# A nanobody against an InsJ-like helix-turn-helix domain

The most distinctive residue at this site was a tryptophan, set in a helix with phenylalanines and arginines for neighbours. It belonged to the target, an insertion element IS150 protein InsJ-like helix-turn-helix domain-containing protein, and the binder was a 113-residue nanobody.

Target sequence: MPQARLPFFPEEIELINTYIGVQKKNGIIYYFNGMMPVFQHPEEDFSSFRLFTSQLVVNGNVKQVDIVRAFDVSPVSVKRWVKKYREKGAWAFFY

Starting nanobody: DVQLVESGGGLVQPGGSLRLSCAASESFFAPYGIAWYRQGPGEQRELVAVIDFEGDTKYADSVKGRFTISRDNAKNMVYLLMSNLRPEDTAVYYCNRRRRNPWGQGTQVTVSS

Modelled complex:
Amino acid sequence: MPQARLPFFPEEIELINTYIGVQKKNGIIYYFNGMMPVFQHPEEDFSSFRLFTSQLVVNGNVKQVDIVRAFDVSPVSVKRWVKKYREKGAWAFFY
Amino acid sequence: DVQLVESGGGLVQPGGSLRLSCAASESFFAPYGIAWYRQGPGEQRELVAVIDFEGDTKYADSVKGRFTISRDNAKNMVYLLMSNLRPEDTAVYYCNRRRRNPWGQGTQVTVSS
């Protein structure tokens, strides 16, 4: 089985928690689970941001407080996104 | 990273008002919040107000009802409108992402009779 040669985390990565990291590079936000890149979106794509961070919370990968800390967003906003995702699913952020 | 520069401080009498400005060196249209902090003489820096990219706000209890944080995305500005000022509001005020260093120069607010 081939093994990818990836760094643990790139330099200047910000941790959402012990396992999930985020990096902004060239106007793109990249998300990592350990060594694995798992998602990316343009920094101005707030719909993808709300969707993916809500998925991370709902799937149990991070706590809401972790998103608040990593992005300096209000807890009220995170609660609202997570509730919207739970109730209406992914397409609620785009339509 | 965006640079944030504070302005608008000054000397004001108790009960007066000031509007502080936080100018961004480039667009900050990203999913990151901006906050105002203050540091009084011999005190630790404390959070005053936060506004996130959705416009939702949070305030320290000591300033609720007197201070209003707002943003103007077209101008890359965040504001702190301070009303009914008290001597205990005297401090150097800073704007920043709440978890970032380095800090800017800050802007001095002095409330004195």

Every structure and binding outcome here came from prediction, and none was measured. Numbering is sequential along each chain and follows no antibody scheme. Each mutant was made from the current lead, the best design up to that point, and compared with it.

In the starting model, the binder's CDR2 loop faced target W81 and its helical neighbours. CDR1 lay over target I29, F49 and F71, while arginines in CDR3 paired with target E14 and D72.

## The aromatic patch and the loops over it

Against the target, F53Y in CDR2 made for a worse predicted binder. Binder F53 had nestled among target F46, F49, R50, V73 and W81, and with tyrosine there the nanobody could not be placed reliably. The swap added only a hydroxyl, so the likely trouble was extra length or a polar group in largely greasy surroundings. The starting design remained the lead.

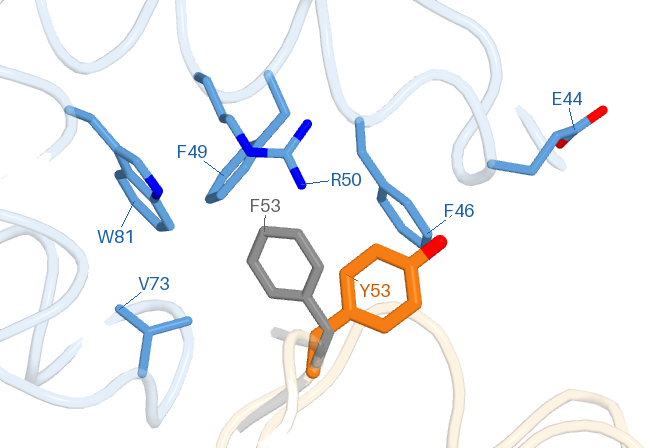
F53Y laid onto the earlier design's pose among target F46, F49, R50, V73 and W81, with the old side chain gray, the new one orange and target residues blue. Throughout, dashed lines are the polar contacts of just the one model drawn; only those that persist from model to model count as bonds in the text.

Computed against the current lead, Y32Q in CDR1 came out negative for binding. The binder's tyrosine had rested on target F71, and the glutamine mutant had no dependable pose. Glutamine can hydrogen bond but lacks a broad aromatic face, which was probably what suited the target's phenylalanine. Y32 stayed.

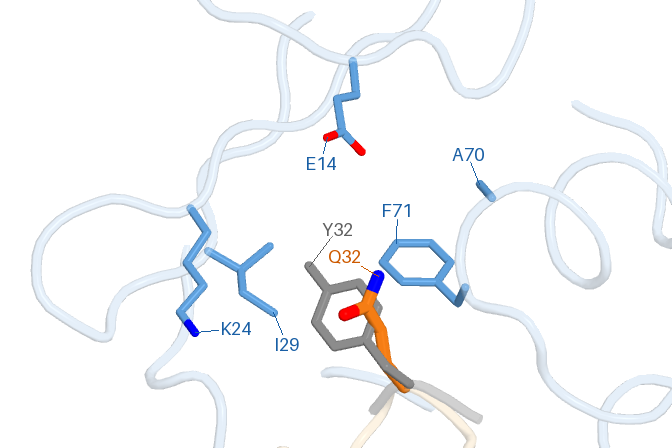
Y32Q with target E14, K24, I29, A70 and F71.

Introduced together, S27N in CDR1 and F53I in CDR2 improved the predicted affinity. Binder S27 had made no lasting contact, whereas N27 lay against target E43, hydrogen bonded to it, and made a backbone hydrogen bond with target K24. Binder F28 and A30 gained backbone hydrogen bonds to K24 as well. The smaller I53 still touched target F46, F49 and W81, but no longer R50 or V73.

Elsewhere, binder G33 lost its backbone hydrogen bond to target D72, and the salt bridges from binder E54 to target R80 and binder R98 to target D72 disappeared. Better seating of CDR1 may have outweighed these losses, but neither swap was tried alone, so neither could take the credit. Both went into the new lead.

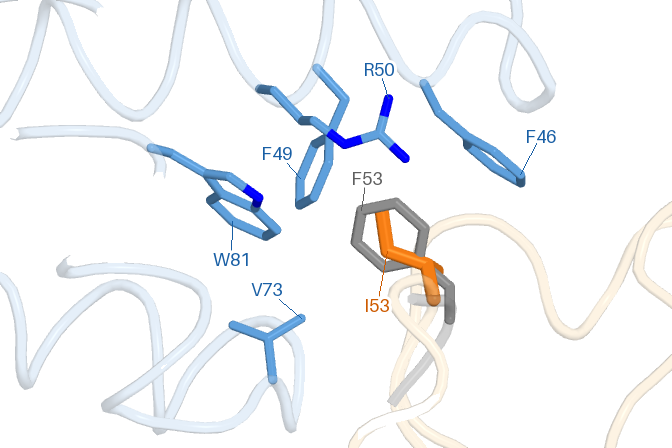
F53I among target F46, F49, R50, V73 and W81.

## The polar side of CDR2

For D56K, the model returned impaired binding. Binder D56 had hydrogen bonded to target S74 and S77 and formed a salt bridge with target R80. With lysine, no convincing complex emerged. Reversing the charge presumably replaced attraction to the arginine with repulsion, besides depriving the serines of an acceptor. The swap was dropped.

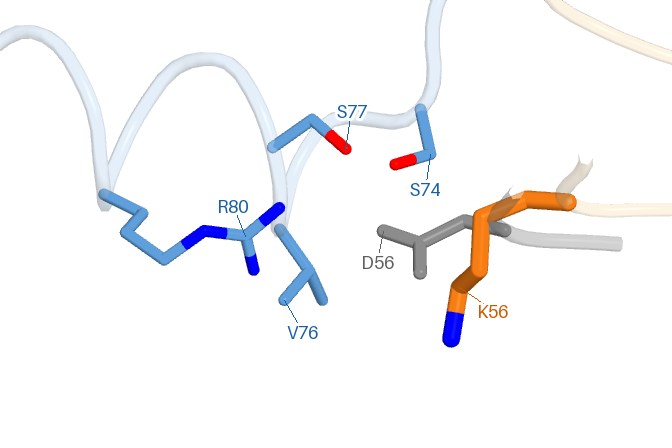
D56K beside target S74, V76, S77 and R80.

V50E in CDR2 made for an essentially unchanged binder in the prediction. Binder V50 had only grazed target D72, and the glutamate found no steady partner. Nearby, binder D56 settled against target S74 but lost its hydrogen bond to S77, while binder R97 no longer sat close to the like charge of target K24. Position 50 seemed peripheral, and the lead kept its valine.

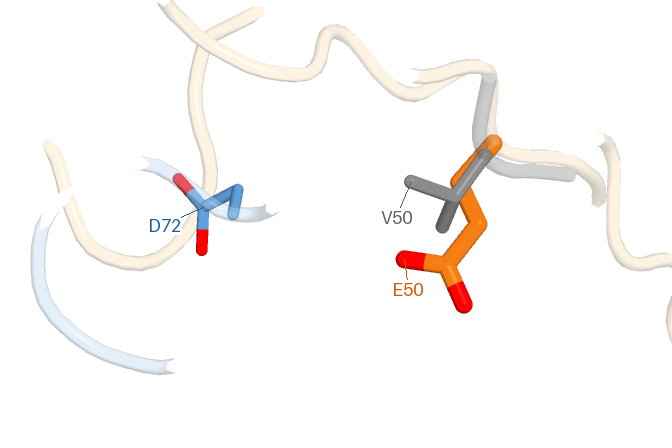
V50E next to target D72.

Set against the current lead, E54D was computed to be positive for binding. Binder E54 had formed a salt bridge with target R50 while lying against W81 and hydrogen bonding to it. Aspartate preserved all of that and also bridged to target R80. Over in CDR1, binder Y32 gained a hydrogen bond to target E14. A side chain shorter by one methylene apparently held the carboxylate where both arginines could reach it. D54 was carried forward.

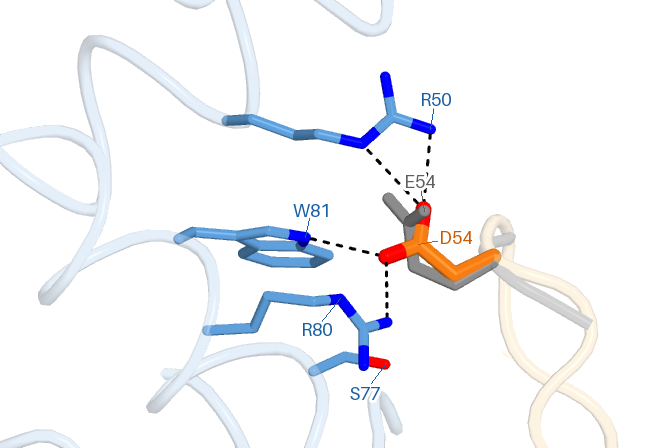
E54D with target R50, S77, R80 and W81.

Introduced into this lead, D56T severely compromised the predicted affinity. The binder's aspartate had engaged target S74, S77 and R80, and the threonine mutant could not be positioned with confidence. Threonine offers a hydroxyl but no charge. Since a neutral residue had now fared badly as well as a positive one, repulsion alone seemed insufficient as an explanation, and the carboxylate itself probably mattered. D56 stayed.

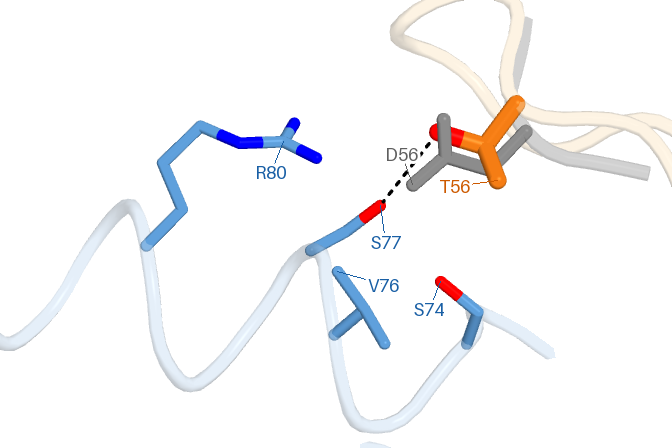
D56T beside target S74, V76, S77 and R80.

## CDR1 and the CDR3 flank

For F29E with P31H, both in CDR1, the model reported greatly impaired binding. Binder F29 had merely brushed target K24, but P31 had been tucked against target I29, F46, F49 and F71. The double mutant had no trustworthy pose. I suspected the exchange of a compact, rigid proline for a larger, more polar histidine in that hydrophobic cluster, although the new charge at position 29 could also have contributed. Neither swap was kept.

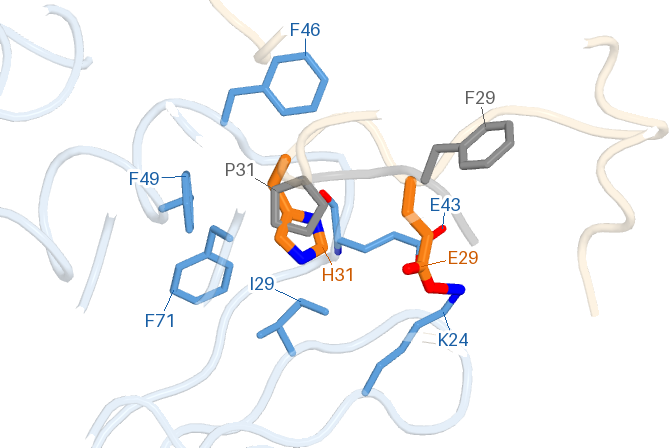
P31H and F29E with target K24, I29, E43, F46, F49 and F71.

F28Y in CDR1 together with R99I in CDR3 made for a binder predicted to be about as good as the current lead. Binder residue 28 kept its backbone hydrogen bond to target K24, and residue 99 had no persistent target contact as either arginine or isoleucine. This mutant alone could not distinguish two neutral swaps from two that cancelled. The lead was unchanged.

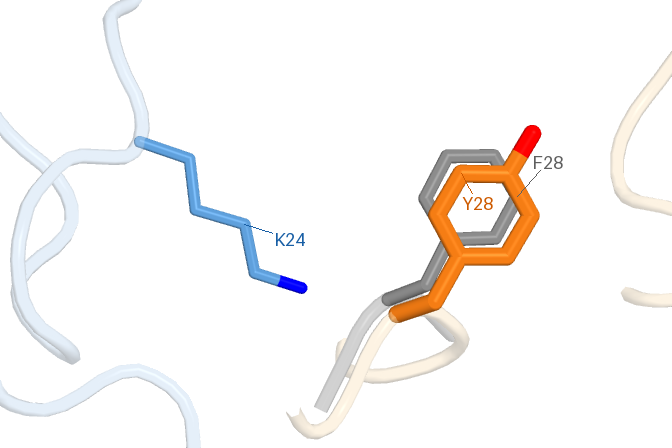
F28Y next to target K24.

Computed against the same lead, R99F was negative for binding. Neither side chain held on to the target, but binder Y32 lost its hydrogen bond to target E14. The contacts at position 99 did not explain the result. An indirect effect on the shape or charge of CDR3 was possible, and the arginine stayed.

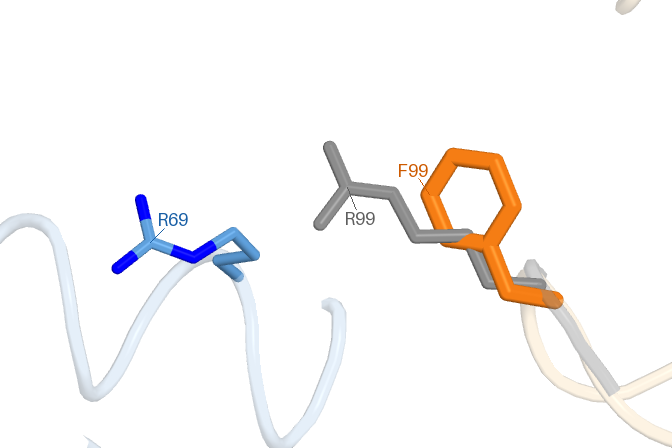
R99F with target R69.

## CDR2 against the target helices

Placed in the binder, D54S gave a sharply reduced predicted affinity. The aspartate had linked target R50 and R80 while hydrogen bonding to W81 and resting against it. With serine, the model found no reliable arrangement. A short, neutral side chain presumably could neither span the arginines nor balance their charge. D54 was retained.

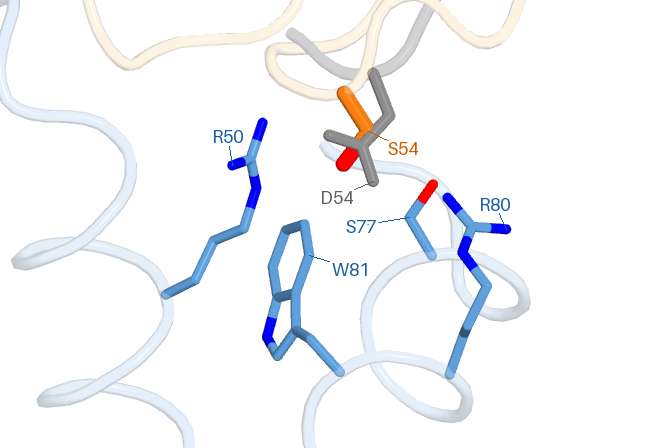
D54S with target R50, S77, R80 and W81.

The model's verdict on I53Q was badly impaired binding. Binder I53 had sat against the rings of target F46, F49 and W81, and glutamine left the pose unresolved. Burying an amide there would probably cost its hydrogen bonds to water with little in return. That reading also fitted the earlier tyrosine, which brought a polar group to the same spot. The lead kept I53.

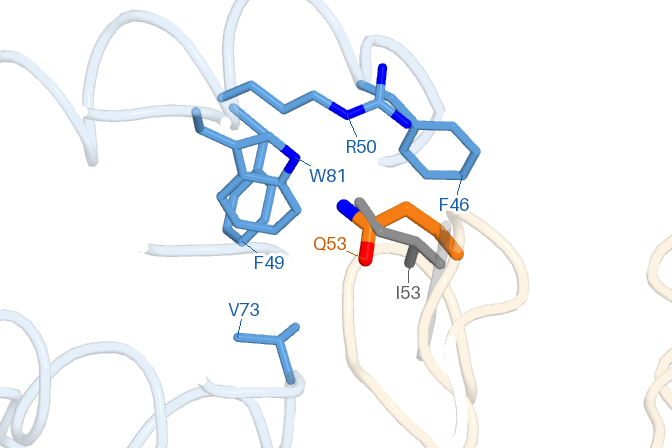
I53Q among target F46, F49, R50, V73 and W81.

D54N made for a far worse predicted binder. The aspartate's contacts with target R50, R80 and W81 gave way to a complex the model could not settle. This was a cleaner comparison than serine, because asparagine is nearly the same size and shape as aspartate and can still hydrogen bond. Both acids had supported a defined pose and neither neutral residue did, which pointed to charge as the requirement. The swap was discarded.

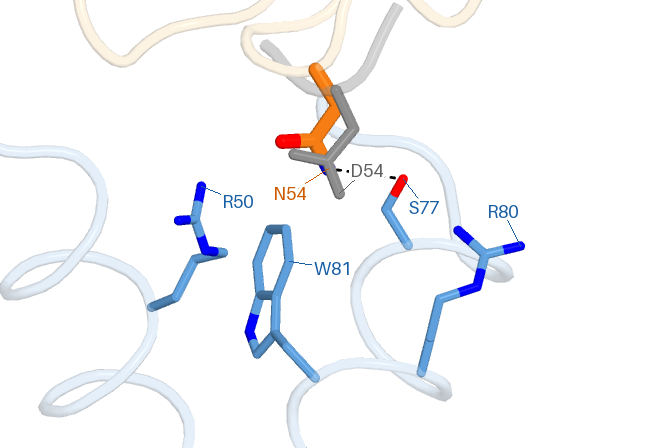
D54N with target R50, S77, R80 and W81.

Compared with the current lead, D52T was computed to be strongly negative for binding. Binder D52 had lain against target V73 and hydrogen bonded to the backbone of S74 and the side chains of S74 and S77. The threonine mutant yielded no credible pose. Aspartate is well suited to gathering backbone and serine donors near the start of a helix, and a lone hydroxyl on a branched side chain probably could not do the same. D52 stayed.

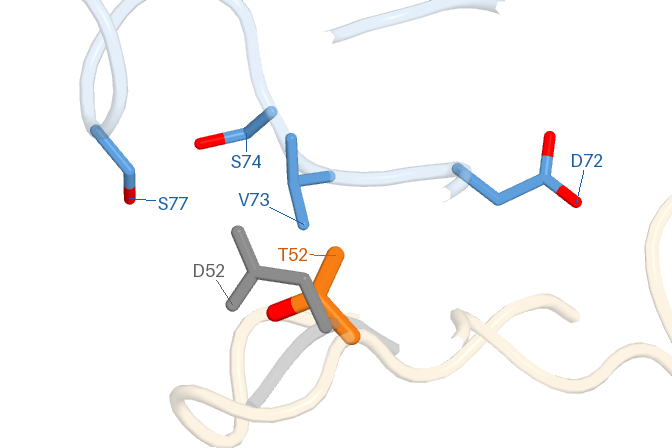
D52T beside target D72, V73, S74 and S77.

## The target strands at K24 and E14

Introduced on its own, F28Y improved the predicted affinity. Binder residue 28 made the same backbone hydrogen bond to target K24 as before, and binder Y32 now also leaned on that lysine. The new hydroxyl had no evident target partner, so the benefit may have come from a subtle settling of CDR1. The same swap had brought no gain alongside R99I, which suggested that R99I had offset it, in keeping with the result for R99F. Y28 joined the lead.

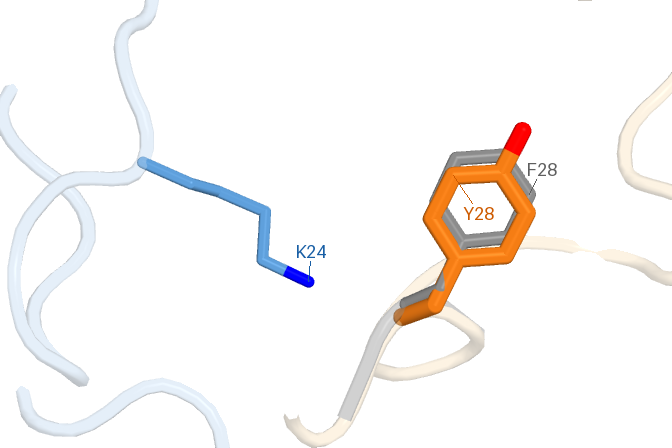
F28Y beside target K24.

For R100L in CDR3, the model gave impaired binding. Binder R100 had formed a salt bridge with target E14, whereas leucine made no stable contact, and binder Y32 no longer rested on target K24. Losing the charge pair was the simplest explanation, since a hydrocarbon side chain has little to offer a glutamate. R100 was kept.

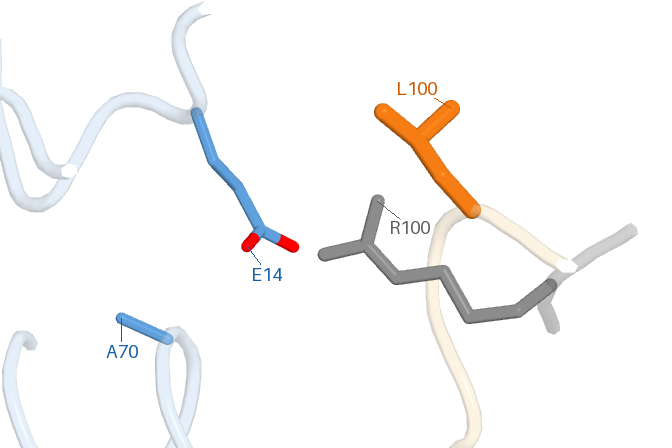
R100L with target E14 and A70.

## The whole interface

The best design carried S27N, F28Y, F53I and E54D. It was predicted to bind far better than the starting nanobody, and its interface was modelled with confidence.

Final nanobody: DVQLVESGGGLVQPGGSLRLSCAASENYFAPYGIAWYRQGPGEQRELVAVIDIDGDTKYADSVKGRFTISRDNAKNMVYLLMSNLRPEDTAVYYCNRRRRNPWGQGTQVTVSS

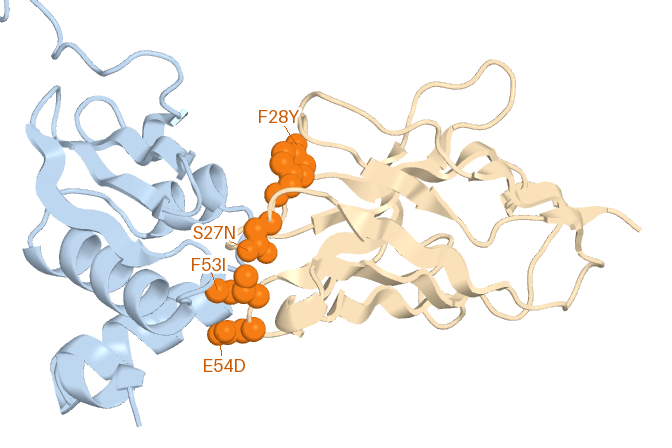
The whole final complex, with the target pale blue, the binder pale orange and the side chains that differ from the start as orange spheres.

The predictions favored a CDR2 with a hydrophobic residue surrounded by short acids. Binder position 53 suited a nonpolar side chain against target F46, F49 and W81, with isoleucine in the best design. Position 54 called for a negative charge between target R50 and R80, and aspartate did better than glutamate. Aspartates at binder 52 and 56 served target S74 and S77.

In CDR1, the favored arrangement kept binder P31 in the hydrophobic cluster and Y32 on target F71, with G33 bonded to the backbone of that phenylalanine. Binder N27, Y28 and A30 made backbone hydrogen bonds with target K24, although N27 was only ever introduced together with I53. In CDR3, the best model paired binder R97 and R100 with target E14, and arginine was preferred at 99 despite having no steady partner.

The swaps to avoid, on these predictions, were those that put a polar group at binder 53, neutralized or reversed the CDR2 acids, replaced the ring at 32 with an amide, changed F29 and P31 together to polar residues, or traded the arginines at 99 and 100 for hydrophobic side chains.